Q: The target is the head-tail adaptor protein of Paremcibacter congregatus, or possibly one domain of it.

Target sequence: MTRALHEKIICQKPVLLASGAGEQHDSWEDIAEVWAAATRVSDRPETEARQTRFTTSYRLLMRHQDILEETRRILWRGKIYQVTGMGQPNARGQMLEIMVREELPA

Starting nanobody, numbered sequentially along the chain: QVQLQESGGGLVQPGGSLRLSCAASGTIIRIRTMGWYRQAPGKERELVASITSSGSTWYAESVEGRFTISRDNVKNTLYLQMNSLKPEDTAMYYCRDLNSDSWGQGTQVTVSS

Modelled complex:
Amino acid sequence: MTRALHEKIICQKPVLLASGAGEQHDSWEDIAEVWAAATRVSDRPETEARQTRFTTSYRLLMRHQDILEETRRILWRGKIYQVTGMGQPNARGQMLEIMVREELPA
Amino acid sequence: QVQLQESGGGLVQPGGSLRLSCAASGTIIRIRTMGWYRQAPGKERELVASITSSGSTWYAESVEGRFTISRDNVKNTLYLQMNSLKPEDTAMYYCRDLNSDSWGQGTQVTVSS
Repeated sequence: MTRALHEKIICQKPVLLASGAGEQHDSWEDIAEVWAAATRVSDRPETEARQTRFTTSYRLLMRHQDILEETRRILWRGKIYQVTGMGQPNARGQMLEIMVREELPA
Repeated sequence: QVQLQESGGGLVQPGGSLRLSCAASGTIIRIRTMGWYRQAPGKERELVASITSSGSTWYAESVEGRFTISRDNVKNTLYLQMNSLKPEDTAMYYCRDLNSDSWGQGTQVTVSS
């Protein structure tokens, strides 16, 4: 079962923050740049400052690599996506499926 | 602490060119995914171009073929070359470090006859 992997994505994990004085940062480490197949799932309405904004969710299918299991954020076409779920779509474990939701701008 | 400072904006006639610069400190842009965003009055910020650590680039359809993102790793500076400018390119342009989620203060580009 082979899908065309046409989308280039960057998988990121959070940087481990030391609990020392003055050196805590929210930041992300790039762990891999990979090809994936993207399937749009659904939009959910979001409301901010009396506006309704929609977030877009995707299922991203890629070849499995152990390091990708650490993925918690994905950059794709300049947009930021938060990981909402992860799994293997078949019993052989050759593919990794990552569910993501678009992060709304602040 | 990451700091990004944009410059190079200004007033230009349609068909003209500008090169925007984003001087970075507290981050090394060679190993980051960096982006240029723009925001026209009354609109949301939108991505116009990005470049990954491997050098892969992406452009919005509205600017493809006219804009070029690049970087100078010695100067730790991100660039946006904007050619064939149109009035619809008028916006505040922002540099962003997508690894730290840091934004610059912006530089205004106005395309008007």

A: None of these binders has been made or tested; structures and outcomes alike are computed.

Q: The first trial changes the binder's T to V at position 52 and N to S at position 99. T52 rests on the target's I10, while N99 hydrogen-bonds to its W28 backbone and D30. In which direction does this push predicted binding?

A: Downward. The variant has no reliable placement on the target. Shortening N99 may cost hydrogen bonds, but either mutation could be responsible.

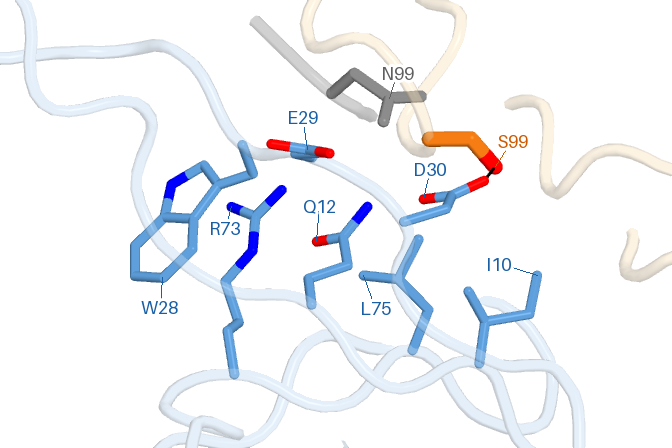
N to S at position 99 near the target's W28 and D30, with the old side chain gray, the new one orange and target residues blue. Only one of the repeated predictions is pictured each time, with dashes for its possible hydrogen bonds; the text follows the consensus of the predictions, so the two can differ.

Q: How do you rate T to Y at position 33, where the binder's CDR1 touches the target's L75?

A: Harmful, by prediction. No dependable binding geometry emerges, so perhaps this parent cannot readily accommodate the large ring.

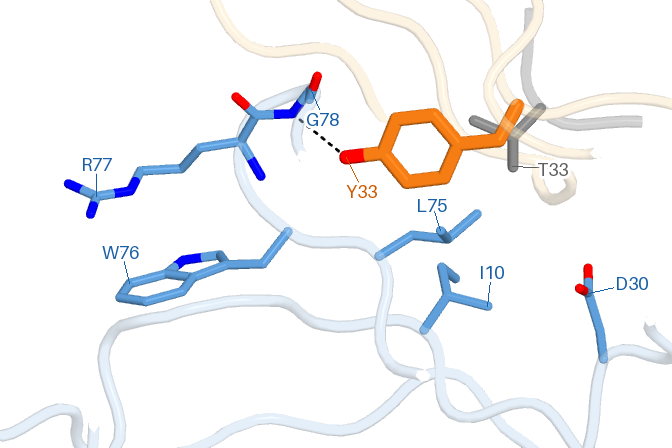
T to Y at position 33, with the target's I10, L75 and G78.

Q: Next are I to M at position 31 and D to K at position 101. The binder's I31 grazes the target's D30, and D101 forms a salt bridge with the target's R73. Is predicted binding worse or better?

A: Worse, and the binder's placement is uncertain. Lysine would put a positive charge beside R73, a plausible cause, though M31 may contribute.

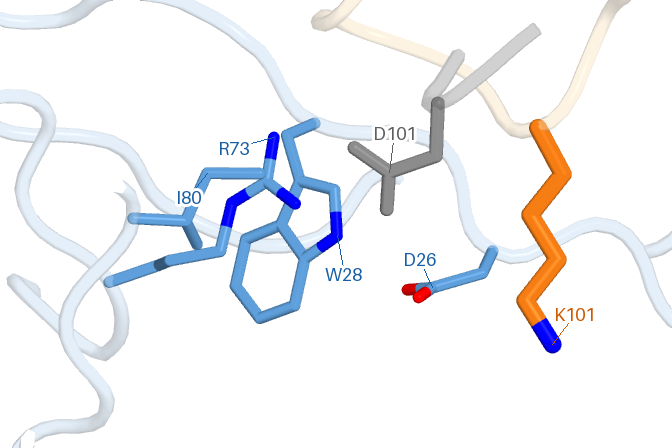
D to K at position 101, with the target's W28 and R73.

Q: Take R to G at position 96 and N to Q at position 99. The binder's R96 brushes the target's I80, and N99 bonds to the target's W28 and D30. Would this variant bind less well than the parent?

A: Yes, it is expected to, and its position is unresolved. Glycine may loosen the CDR3 loop, or the longer glutamine may misplace its amide.

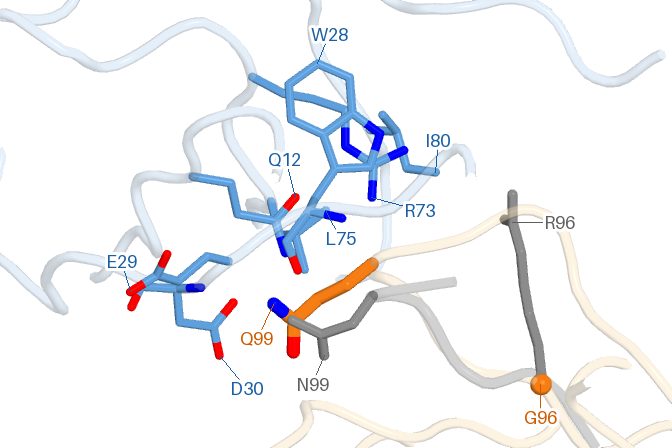
R to G at position 96 and N to Q at position 99, overlaid on the parent's pose near the target's W28, D30 and I80.

Q: In CDR2, the binder's W58 lies against the target's R77. Which way does W to Y at position 58 move binding?

A: Sharply upward in the prediction, and this becomes the parent. Y58 still lies against R77, so the contacts don't explain the gain. A smaller ring with a hydroxyl may simply fit better beside the arginine.

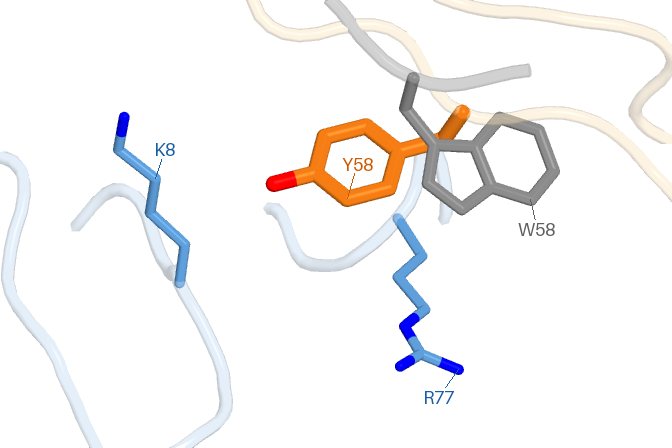
W to Y at position 58, with the target's K8 and R77.

Q: Rate N to W at position 99 with S to R at position 100. The binder's N99 bonds to the target's W28 and D30, and S100 skims the target's D26 and S27.

A: Very harmful, as modelled, with no trustworthy arrangement of the complex. Two bulky side chains may crowd a spot that suits small polar ones.

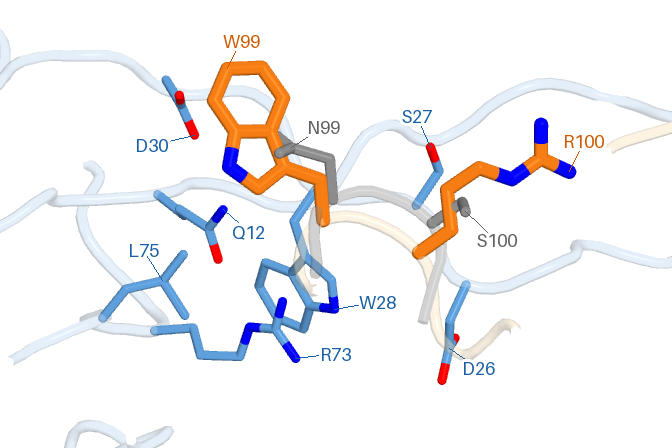
N to W at position 99 and S to R at position 100, overlaid on the parent's pose near the target's D26, S27, W28 and D30.

Q: Now R to Q at position 96 and L to H at position 98. The binder's R96 sits near the target's like-charged R73. L98 bonds to R73 through its backbone and contacts the target's L75 and I80. Worse or better?

A: Much worse, the prediction says, and no clear binding mode appears. Any relief of repulsion is apparently outweighed, perhaps because polar histidine suits the hydrophobic patch poorly or because R96 is useful.

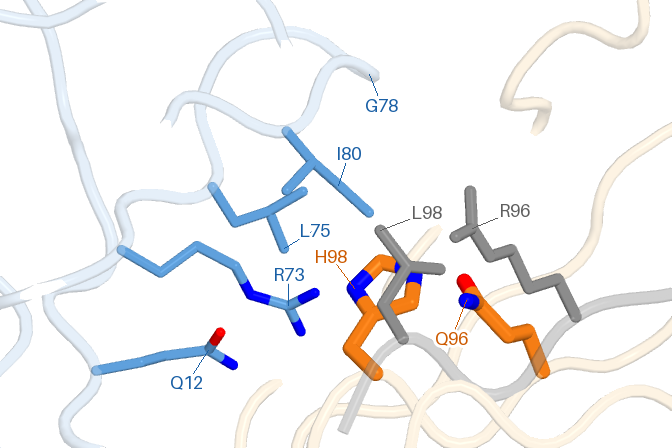
R to Q at position 96 and L to H at position 98, with the target's R73, L75 and I80.

Q: Consider N to L at position 99 and D to T at position 101. Both binder residues hydrogen-bond to the target's W28; N99 also reaches its D30, and D101 pairs with its R73. Would binding fall below the parent's?

A: Yes, far below, by prediction, and the binder finds no settled position. Removing an amide and a charge together probably strips CDR3 of its polar anchors.

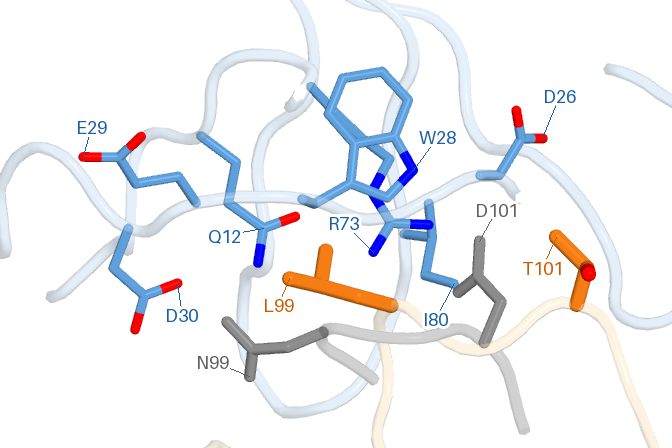
N to L at position 99 and D to T at position 101, overlaid on the parent's pose near the target's W28, D30 and R73.

Q: Where do S to V at position 56 and Y to G at position 58 send binding? The binder's S56 has no lasting contact, while Y58 leans on the target's R77.

A: Steeply downward, as computed, leaving the geometry in doubt. Glycine offers R77 no side chain, the likelier cause, although V56 is not tested alone.

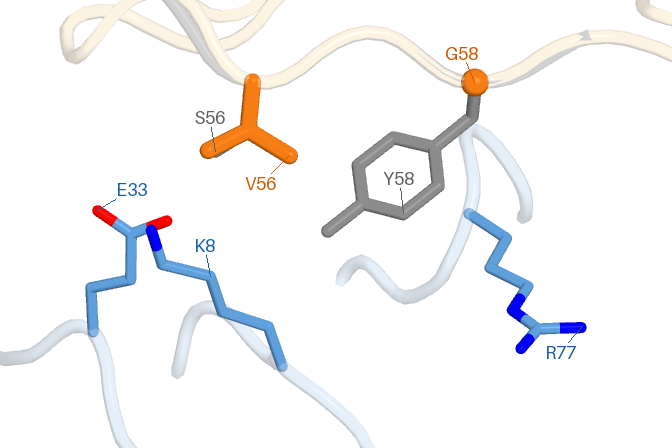
S to V at position 56 and Y to G at position 58, overlaid on the parent's pose near the target's K8, E33 and R77.

Q: How would you rate Y to R at position 58 with R to Y at position 96? The binder's Y58 meets the target's R77, and R96 is near the target's R73.

A: Strongly harmful in the prediction, with no convincing placement. R58 may repel R77, and the ring at 96 may add trouble of its own.

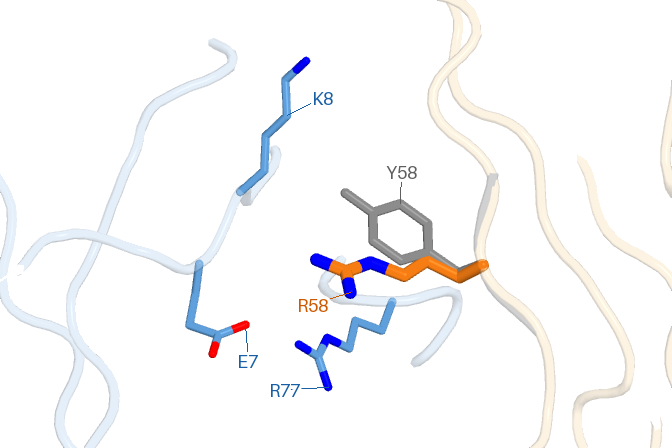
Y to R at position 58, overlaid on the parent's pose near the target's E7, K8 and R77.

Q: Is binding worse or better with S to Y at position 56 and N to M at position 99? The binder's S56 has no regular partner, and N99 bonds to the target's W28 and D30.

A: It is predicted to be far worse, and where the binder sits is unclear. Methionine cannot replace the amide's hydrogen bonds, though bulk at 56 could also matter.

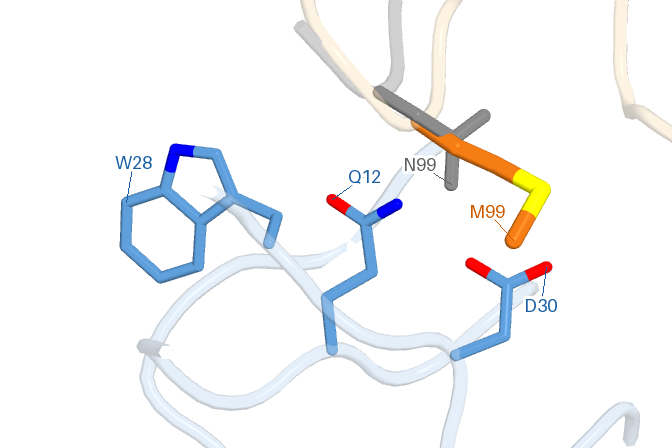
N to M at position 99, with the target's Q12, W28 and D30.

Q: Next come S to A at position 53 and L to V at position 98. The binder's S53 makes no consistent contact. L98 touches the target's L75 and I80, with a backbone bond to its R73. Would this bind less well?

A: No, it is expected to bind better, and both mutations carry forward. V98 keeps the same contacts and A53 adds none, so the cause is not evident. Valine may cover the hydrophobic patch more compactly, or alanine may help shape CDR2.

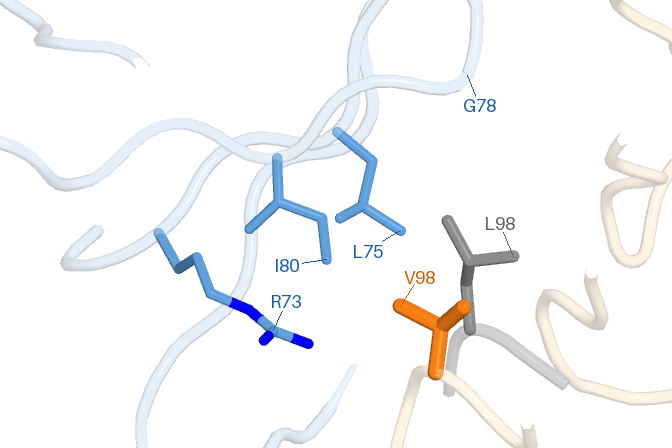
L to V at position 98, with the target's R73, L75 and I80.

Q: On this parent, the binder's T33 still touches the target's L75. In which direction does T to Y at position 33 push binding here?

A: Far downward, as modelled. Y33 reaches the target's I10, L75 and G78 and bonds to the G78 backbone, while the binder's S54 gains a bond to the target's E33. However, the binder's E44 loses its salt bridge with the target's R53, and its Y37 and Y58 leave the target's P105 and G78, respectively. The ring may win local contacts at the expense of the wider fit.

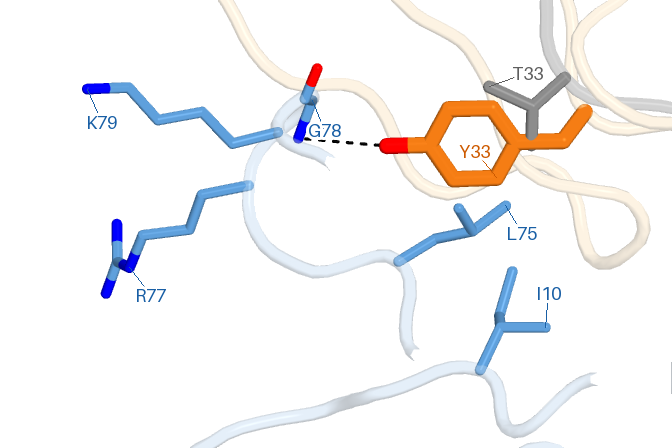
T to Y at position 33, with the target's I10, L75 and G78.

Q: Rate V to Y at position 98 with N to V at position 99. The binder's V98 covers the target's L75 and I80 and bonds to its R73; N99 bonds to its S27, W28 and D30.

A: Harmful, according to the prediction. Y98 adds contacts with the target's Q12 and G78, but V99 keeps only a backbone bond to W28. The binder's S54 gains a bond to the target's E33, while its E44 salt bridge and Y58's contact with G78 disappear. The lost polar bonds may outweigh the extra packing.

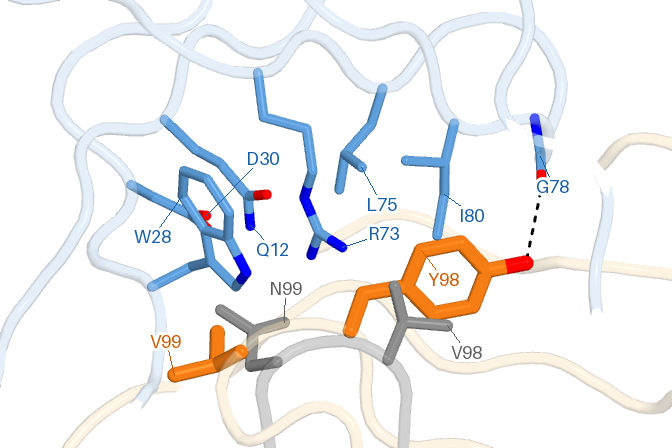
V to Y at position 98 and N to V at position 99, with the target's W28, D30, L75 and I80.

Q: What about I to T at position 31 together with T to Y at position 33? The binder's I31 has no stable contact, and T33 meets the target's L75. Worse or better?

A: Better, by prediction, and this is the new parent. The binder shifts, with Y33 lying on the target's I10, L75 and G78 and bonding to the backbone of R77 and G78. The binder's framework residues Y37 and L47 gain contacts with G78 and R77, respectively, although the contacts lost with Y33 alone are lost here too.

Since Y33 alone does much worse on the same parent, T31 makes the difference in its presence. T31 only grazes the target's D30, so it may act indirectly, letting CDR1 seat the ring.

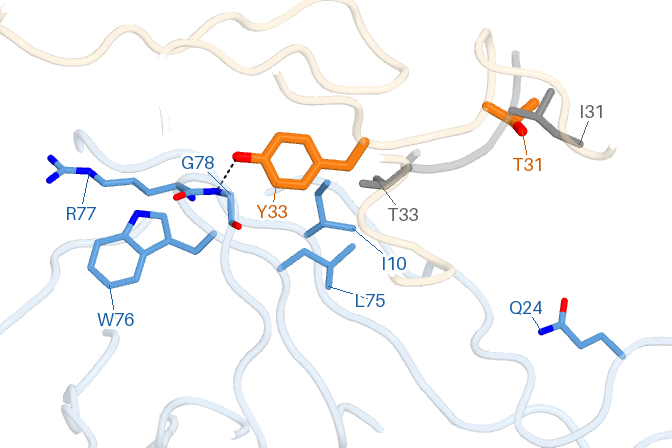
I to T at position 31 and T to Y at position 33, with the target's I10, L75, R77 and G78.

Q: The binder's R96 now hydrogen-bonds to the target's G78 backbone. Would R to Q at position 96 bind less well than the parent?

A: Yes, much less well, as computed. Q96 holds no lasting contact and the binder moves. Some new contacts form, but its Y33 loses the target's I10 and the R77 backbone bond, and its Y37 stops resting on G78. Arginine's reach probably helps hold this arrangement together.

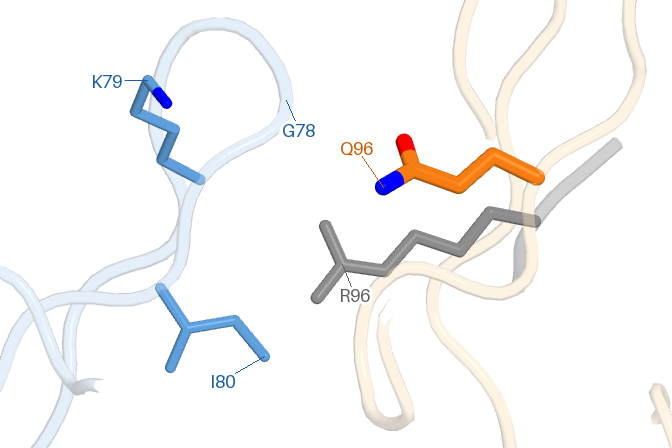
R to Q at position 96, with the target's G78, K79 and I80.

Q: Which way do T to V at position 31 and Y to F at position 58 take binding? The binder's T31 brushes the target's D30, and Y58 rests on the target's R77.

A: Strongly downward in the prediction. V31 and F58 keep those same contacts, which leaves the drop unexplained. Each lacks its predecessor's hydroxyl, suggesting that polarity matters at one or both sites.

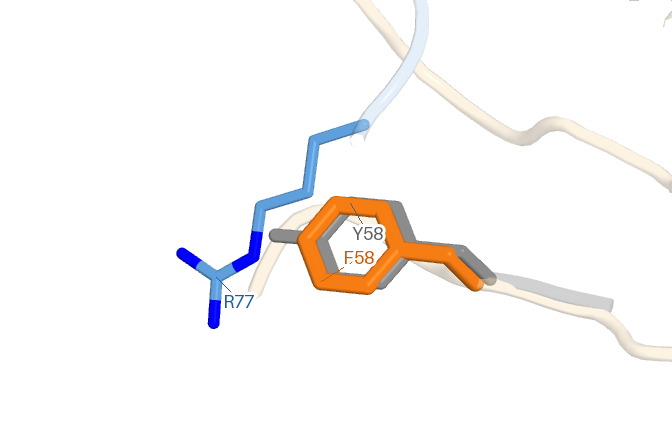
Y to F at position 58, with the target's R77.

Q: How do you rate Y to T at position 33 with V to L at position 98? The binder's Y33 spans the target's I10, L75, R77 and G78, and V98 touches its L75 and I80.

A: Harmful, as modelled. T33 keeps only L75, while L98 keeps both contacts and regains the backbone bond to the target's R73. The binder shifts, its Y37 trading the target's G78 for P105 and its L47 leaving R77. Losing the ring's grip on that loop is a plausible cause, though L98 may share the blame.

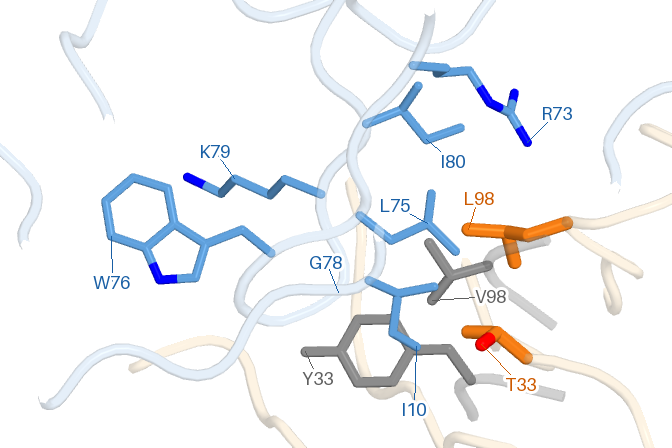
Y to T at position 33 and V to L at position 98, with the target's I10, L75, G78 and I80.

Q: Take A to Y at position 53 and Y to E at position 58. The binder's A53 bonds through its backbone to the target's E33, and Y58 lies on the target's R77. Is binding worse or better?

A: Far worse, by prediction. Y53 contacts the target's I10 and D30 but loses the E33 bond. E58 still touches R77, yet sits near the target's like-charged E7. The binder's S54 also loses its backbone bond to E33, and S56 leaves the target's K8. Crowding, repulsion or both may displace CDR2.

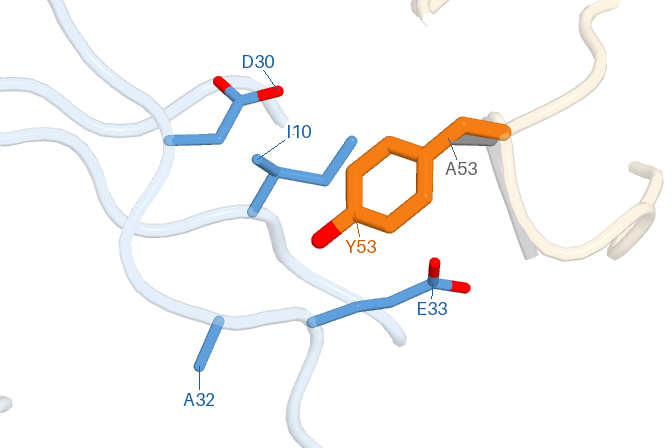
A to Y at position 53, with the target's I10, D30 and E33.

Q: Which design is best overall?

A: The one carrying T31, Y33, A53, Y58 and V98. It is predicted to bind far better than the start, with a confidently modelled interface.

Final sequence: QVQLQESGGGLVQPGGSLRLSCAASGTIIRTRYMGWYRQAPGKERELVASITASGSTYYAESVEGRFTISRDNVKNTLYLQMNSLKPEDTAMYYCRDVNSDSWGQGTQVTVSS

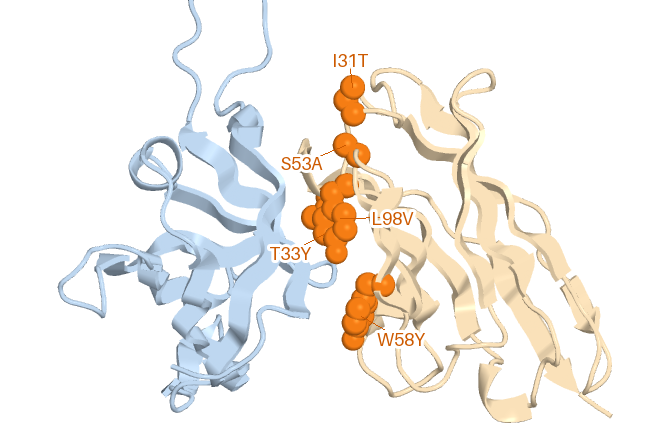
The final complex, with the target pale blue, the binder pale orange and side chains that differ from the start as orange spheres.

Q: What does this target want from a binder?

A: The predictions favor covering its I10, L75 and I80 while gripping its R77 and G78 loop. On the binder, that means tyrosine at 33, paired with threonine at 31, and a compact hydrophobic residue such as valine at 98. R96 and Y37 hydrogen-bond to the G78 backbone, L47 rests on the loop, and tyrosine at 58 suits R77 better than tryptophan does.

Around that core, they favor small residues at binder positions 52 to 54 for bonding to the target's E33, and S56 against its K8. The binder's N99 bonds to the target's D30 and R73, and D101 lies against its I80.

They disfavor Y33 alongside I31, and glutamine in place of R96. Replacing N99, D101 or Y58 also fares poorly every time, though always with a second mutation present. Extra bulk deserves caution, since a side chain can gain contacts while predicted binding falls.